Recognition of fatty acid binding protein 6 by a minibinder

Fatty acid binding protein 6 from Percomorphaceae poses a problem of mixed chemistry. The site sets aromatic and aliphatic side chains among charged residues and exposed backbone, so a binder must cover greasy surface without leaving polar groups buried and unpaired.

Target sequence: MKFAGKYELESQSNYEEFLEAIDLVNAKTEHKVVTEVVQDGNDFTWTQSIPNWSWTNKFTVGQECELLTMKNIKFKALVTLENGKLSIPFPQYLFTAEIIDDKLVMTCVTPGEKGVTFRRVNKRI

Starting minibinder, 67 residues: GPLLSAEELQKAFNRGFDAAEKAGLLKPFRFDSKKVKDLLRKEFPDFSEDQIDQILNIFVHFGPQFQ

The two are predicted to dock like this:
Amino acid sequence: MKFAGKYELESQSNYEEFLEAIDLVNAKTEHKVVTEVVQDGNDFTWTQSIPNWSWTNKFTVGQECELLTMKNIKFKALVTLENGKLSIPFPQYLFTAEIIDDKLVMTCVTPGEKGVTFRRVNKRI
Amino acid sequence: GPLLSAEELQKAFNRGFDAAEKAGLLKPFRFDSKKVKDLLRKEFPDFSEDQIDQILNIFVHFGPQFQ
Repeated sequence: MKFAGKYELESQSNYEEFLEAIDLVNAKTEHKVVTEVVQDGNDFTWTQSIPNWSWTNKFTVGQECELLTMKNIKFKALVTLENGKLSIPFPQYLFTAEIIDDKLVMTCVTPGEKGVTFRRVNKRI
Repeated sequence: GPLLSAEELQKAFNRGFDAAEKAGLLKPFRFDSKKVKDLLRKEFPDFSEDQIDQILNIFVHFGPQFQ
């Protein structure tokens, strides 16, 4: 219920410089990036999409679940939800998600002391 | 030509991703989109620029961050 809804990407780290380079080529980079979360208690269906392509995972918080990478490669992970922060350990990074000021804030952090963080802020639509 | 279907796009993205990874063009949450686009043109010489851009859009928005 706290995560349930539909969200559109509003901003992200490092992508603004990136989009400027692509925007010299232009209009097709204007596609909406949408995240839709269906939540029933601890059961989640999490979909991220652009036109003609989507990536969906179904999981239950507190249970080891089979998840898919964006290449549709299967892996198992224990999804946790602590203090309003959802955590999914993907093979090469830790994904987290939380609601801050009614926006869905997602991060990916690579392991180690010098881990690289990628952050997306998504507005509710 | 026509845009790739969802199935064609998934297969092309997977192949393009593997090629970019092998070429050392992918880093966590960072990549040079110009170099990746050039590699995709070489990998798919028969694709239109619109079809290449469909693949590149997945890289731009979802790249290695959810691997």

All structures and binding changes here are computed predictions, not laboratory measurements. Each round mutates the baseline, the best design up to that point.

Round 1. The Asn57Ile mutant should bind the target more avidly than the starting design. In the binder's third helix, a hydrogen bond to target His31 gives way to packing against target Ile50, suggesting that a nonpolar side chain suits this spot. The mutation joins the baseline.

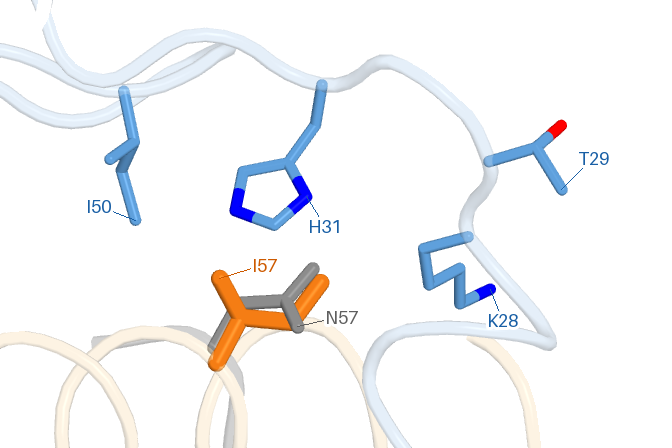
Asn57Ile, with the old side chain gray, the new one orange, and target residues, including His31 and Ile50, blue. The close-ups each come from a single predicted structure, whose polar contacts are dashed; the discussion ignores those that don't recur across predictions.

Round 2. Next to the baseline, the Asn14Asp + Phe62Tyr variant is predicted to bind far worse. Binder Asn14 hydrogen-bonds to the backbone of target Lys71, while binder Phe62 rests against target Val33, Trp53 and Met70. A new charge or a buried hydroxyl could be costly, but the variant cannot be placed reliably.

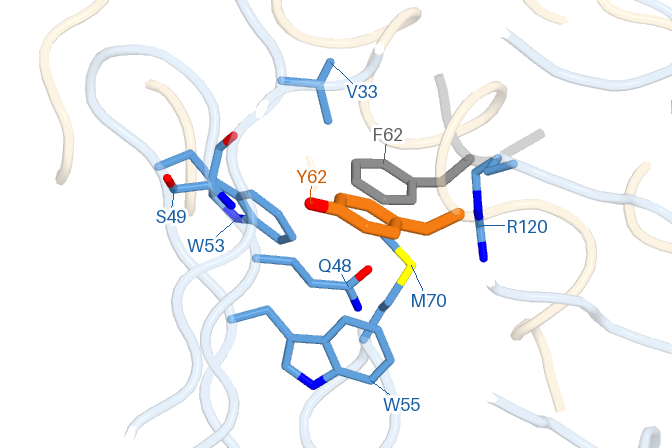
Phe62Tyr among target Val33, Trp53 and Met70.

Round 3. Asn14Glu + Pro64Val is expected to weaken binding greatly. The pair alters the same first-helix amide and removes a loop proline that lies against target Phe118. Lost hydrogen bonding or a looser loop may be responsible, although the resulting geometry is uncertain.

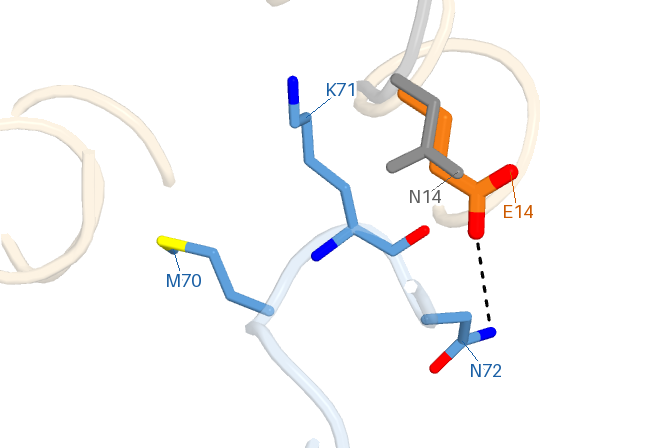
Asn14Glu beside target Met70, Lys71 and Asn72.

Round 4. Against the baseline, the Asp18Gln variant loses heavily on predicted affinity. Asp18, in the binder's first helix, forms a salt bridge with target Lys71 that neutral glutamine cannot reproduce. No dependable pose emerges, but this single change suggests that the charge pair matters.

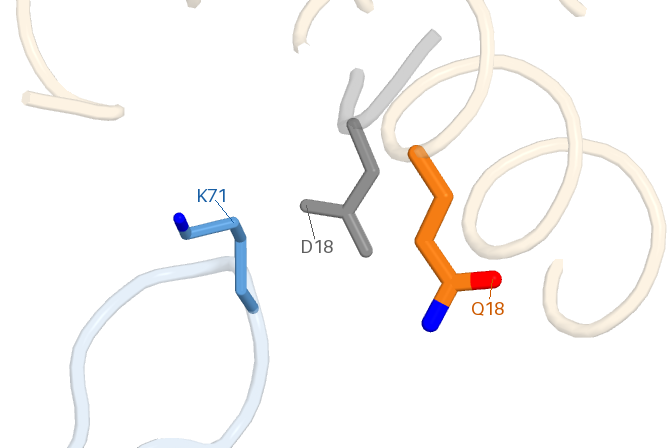
Asp18Gln and target Lys71.

Round 5. The computed consequence of Lys27Gly + Phe29Tyr + Ile57Asn is weakened binding. In the baseline, Lys27 has no lasting partner, Phe29 meets target Val116, and Ile57 meets target Ile50. Reversing the first round plausibly contributes, but the complex is too uncertain to apportion blame.

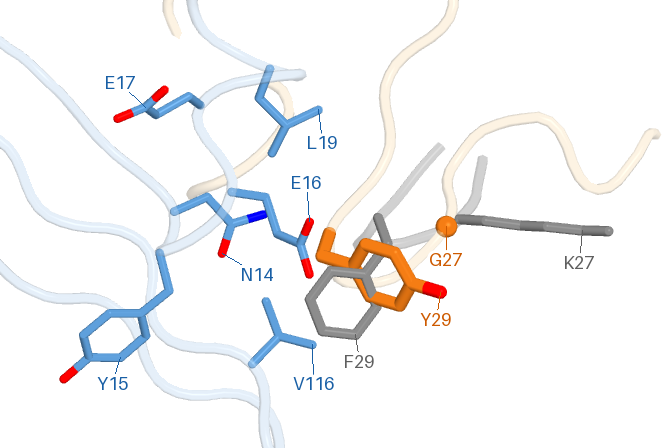
Phe29Tyr and Lys27Gly, with target Tyr15, Glu17 and Val116.

Round 6. Bearing Leu56Pro, the binder is predicted to bind much less strongly. Binder Leu56 only grazes target Leu24, so little direct contact is at stake. Proline lacks a backbone amide hydrogen and probably disrupts the third helix, though no trustworthy pose confirms this.

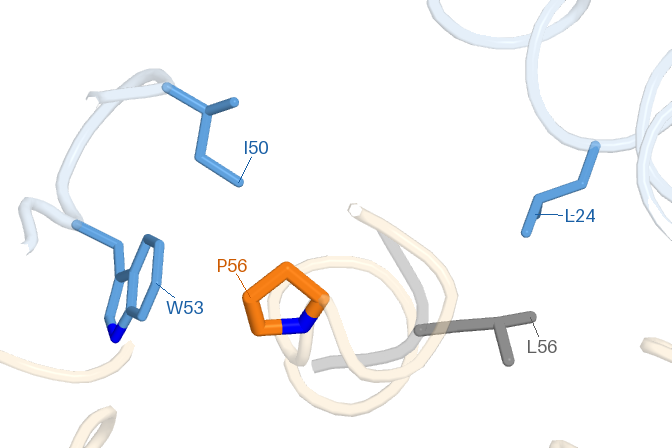
Leu56Pro laid onto the earlier design's pose, with target Leu24, Ile50 and Trp53.

Round 7. The Lys27Gly mutant should bind about as well as the baseline. Neither residue at this loop position engages the target steadily, so the lysine appears dispensable. The mutation is not kept.

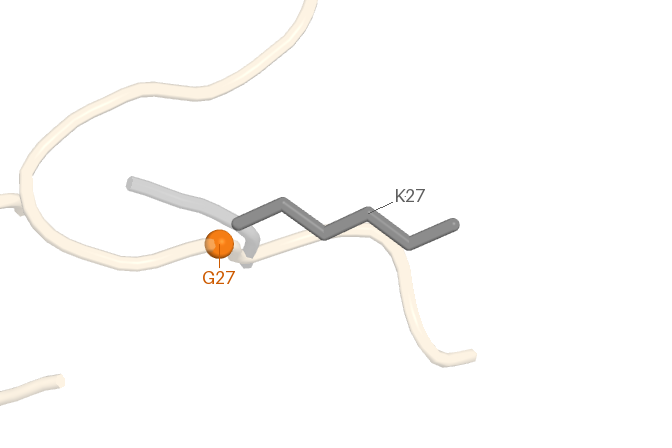
Lys27Gly, with no target residue near enough to draw.

Round 8. Next to the baseline, the Phe29Tyr + Ile58Val variant is modelled as binding worse. The loop tyrosine retains target Val116 and adds target Tyr15, while the third-helix valine still meets target Trp53. These contacts do not explain the decline.

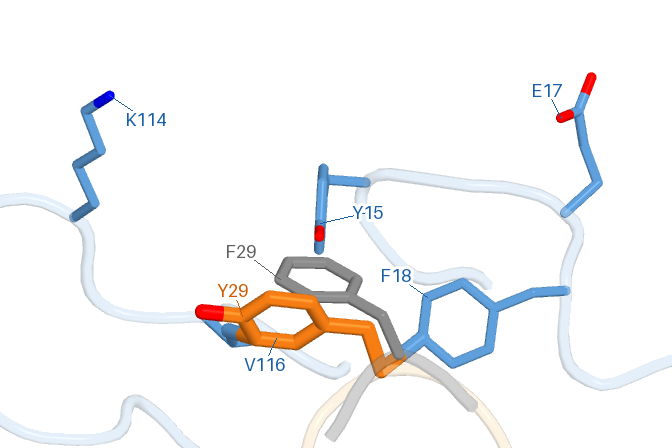
Phe29Tyr near target Tyr15 and Val116.

Round 9. Leu9Glu + Asp18Glu is expected to weaken binding sharply. One mutation puts a charge where binder Leu9 covers target Trp53, and the other lengthens the acid paired with target Lys71. Either could unseat the first helix, but the variant's placement is unresolved.

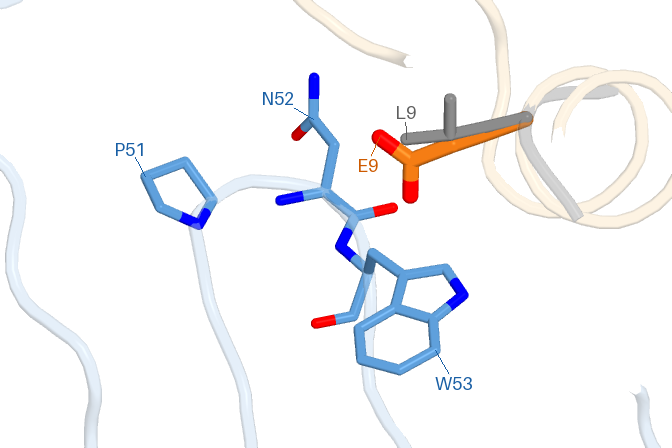
Leu9Glu superposed on the earlier design's pose, beside target Pro51, Asn52 and Trp53.

Round 10. Against the baseline, Asp18Trp + Asp53Gln + Pro64His loses by a wide margin on computed affinity. It removes the acid paired with target Lys71, another that skims target Lys28, and the proline against target Phe118. The lost salt bridge may suffice, as round 4 suggests, but no reliable structure results.

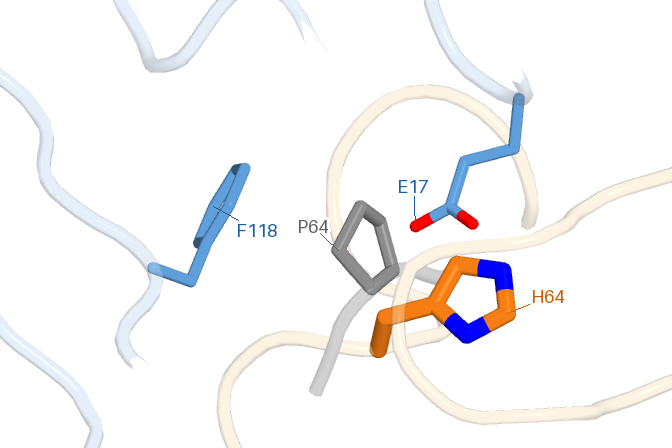
Pro64His overlaid on the earlier design's pose, with target Glu17 and Phe118.

Round 11. The predicted consequence of Gln10His is weakened binding. From the binder's first helix, Gln10 hydrogen-bonds to target Trp53 and the backbone of target Met70. Histidine merely brushes that tryptophan, and binder Asn14 loses its bond to target Lys71. The ring apparently cannot match the amide's geometry.

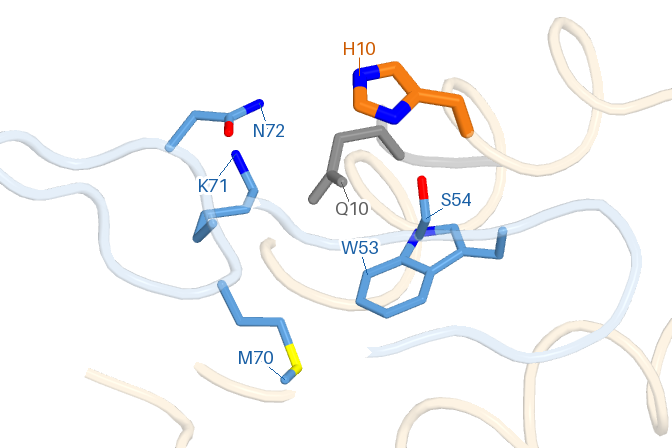
Gln10His with target Trp53, Met70 and Lys71.

Round 12. Bearing Ala6Gln + Ser33Ala, the binder should bind more strongly. The first-helix glutamine lightly touches target Asn52 and Ser54, and the second-helix alanine keeps serine's contact with target Ala21. Binder Lys37 also gains a hydrogen bond to the backbone of target Leu24. Alanine may steady its helix, but neither mutation is tested alone. Both are carried forward.

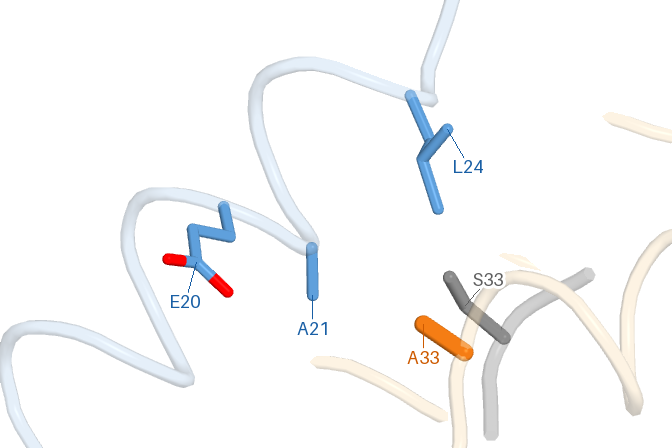
Ser33Ala near target Glu20, Ala21 and Leu24.

Round 13. The Lys34Phe mutant should bind less avidly than the new baseline. The second-helix lysine scarcely reaches target Leu24, whereas phenylalanine lies against target Glu20 and Leu24. The extra packing does not pay, perhaps because a nonpolar ring replaces a positive charge near an acid.

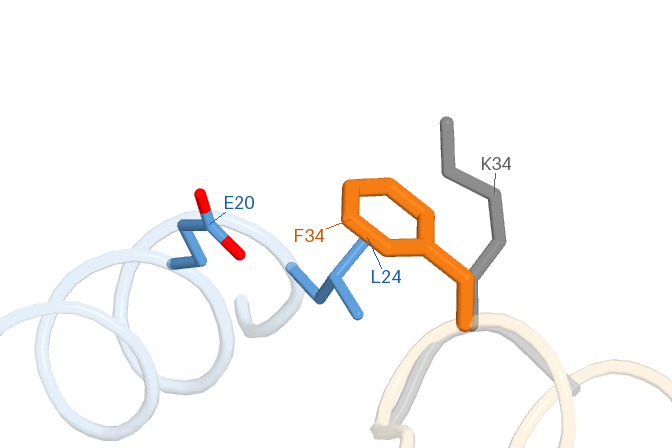
Lys34Phe beside target Glu20 and Leu24.

Round 14. Next to the baseline, the Gln10Glu variant is predicted to bind far worse. The hydrogen bonds to target Trp53 and Met70 vanish, and binder Asn14 lets go of target Lys71. Glutamate has glutamine's shape but cannot donate to a backbone carbonyl, which probably explains the loss.

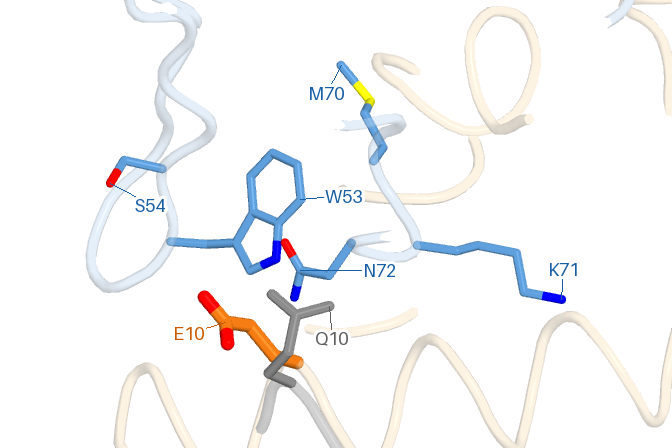
Gln10Glu with target Trp53, Ser54 and Met70.

Round 15. Ser5Asn + Phe31Val + Phe66Ile is expected to improve binding. These loop positions change little locally: the asparagine now grazes target Asn52, the valine remains marginal at target Glu17, and the isoleucine still meets target Met70. However, the binder shifts, and its Gln6 gains a backbone-to-backbone hydrogen bond with target Asn52 and packing against target Trp53, while its Phe29 leaves target Tyr93 and Cys108. The benefit may come from this reseating, and all three mutations enter the baseline.

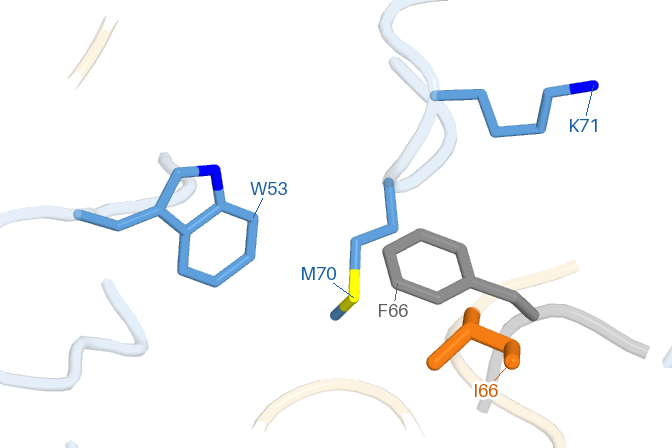
Phe66Ile near target Trp53, Met70 and Lys71.

Round 16. Against the baseline, Gln10Val + Gln65Arg loses badly on modelled affinity. Valine cannot make the hydrogen bonds of binder Gln10. In the binder's terminal loop, Gln65 hydrogen-bonds to target Gln48 and Arg120; arginine keeps the former bond but brings like charge close to the latter residue. Both changes plausibly hurt.

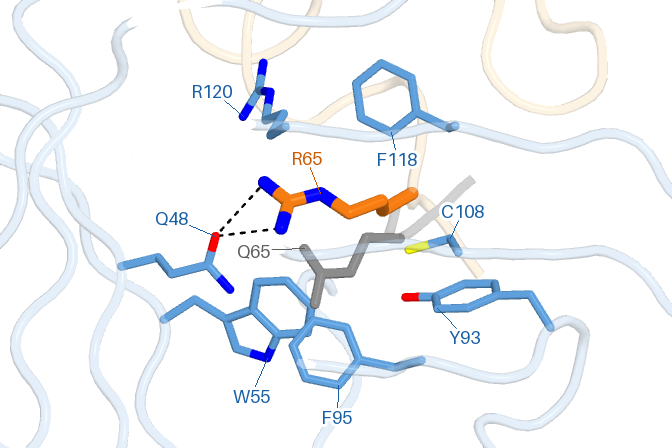
Gln65Arg among target Gln48, Tyr93 and Arg120.

Round 17. The expected consequence of Leu56Lys is greatly weakened binding. The third-helix leucine lightly touches target Phe18, Ala21 and Ile22, while lysine finds no stable partner. Binder Gln65 also loses packing against target Met70 and Phe95. As with proline, the damage may be indirect, with leucine helping to hold the binder in shape.

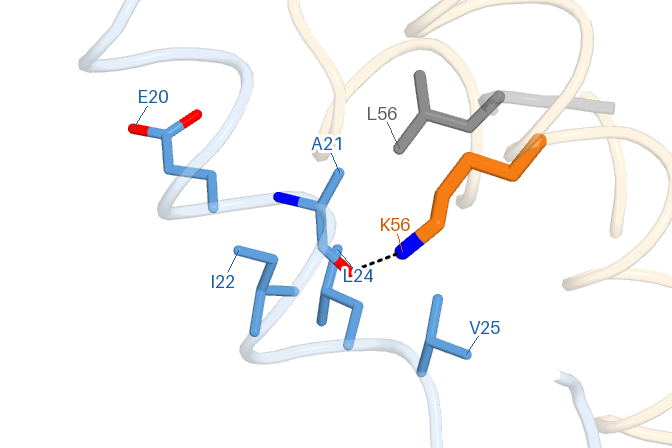
Leu56Lys with target Ala21, Ile22 and Leu24.

Round 18. Bearing Leu4Gln + Gln10Tyr + Pro28Trp, the binder should bind much less strongly. The tyrosine hydrogen-bonds to the target backbone at Lys71 and Asn72, and the loop tryptophan reaches target Gln92 and Thr110. These gains apparently cannot repay the lost hydrogen bonds of binder Leu4, Gln6, Gln10 and Asn14.

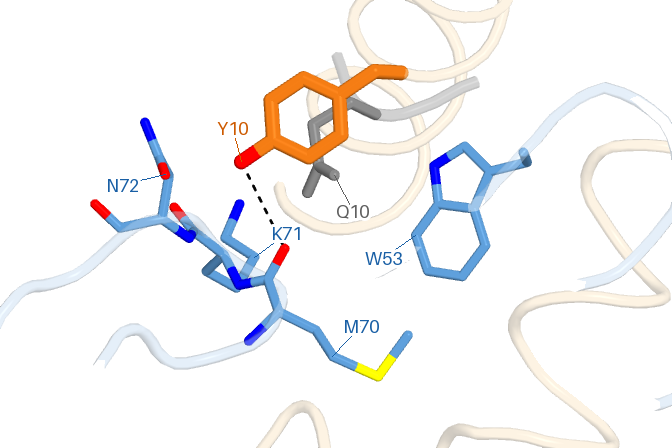
Gln10Tyr with target Trp53, Lys71 and Asn72.

The best design overall comes from round 15 and is predicted to bind far better than the start, with a confidently modelled interface. It carries Ser5Asn + Ala6Gln + Phe31Val + Ser33Ala + Asn57Ile + Phe66Ile.

Final sequence: GPLLNQEELQKAFNRGFDAAEKAGLLKPFRVDAKKVKDLLRKEFPDFSEDQIDQILIIFVHFGPQIQ

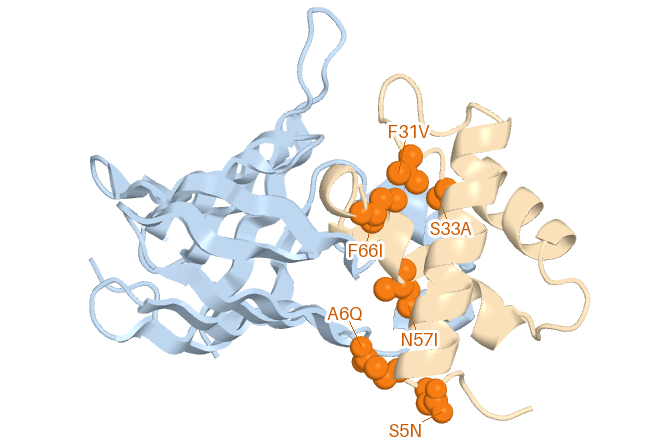
The final complex, with the target pale blue, the binder pale orange, and side chains that differ from the start as orange spheres.

The predictions favor a first helix with precisely matched polar groups: binder Gln10 for target Trp53 and the Met70 backbone, binder Asp18 for the charge of target Lys71, and probably binder Asn14 for that lysine's backbone. Nonpolar side chains at binder positions 9, 13, 57, 58, 62 and 66 cover target Ile50, Trp53 and Met70, with the most direct support for isoleucine at 57. A neutral amide at binder position 65 appears to suit target Gln48 and Arg120.

On the binder, the predictions disfavor replacing Gln10, neutralizing Asp18, putting proline or lysine at 56, and putting phenylalanine at 34. Acids at 9 and 14, tyrosine at 62 and arginine at 65 are also suspect, though each is tested only alongside other mutations.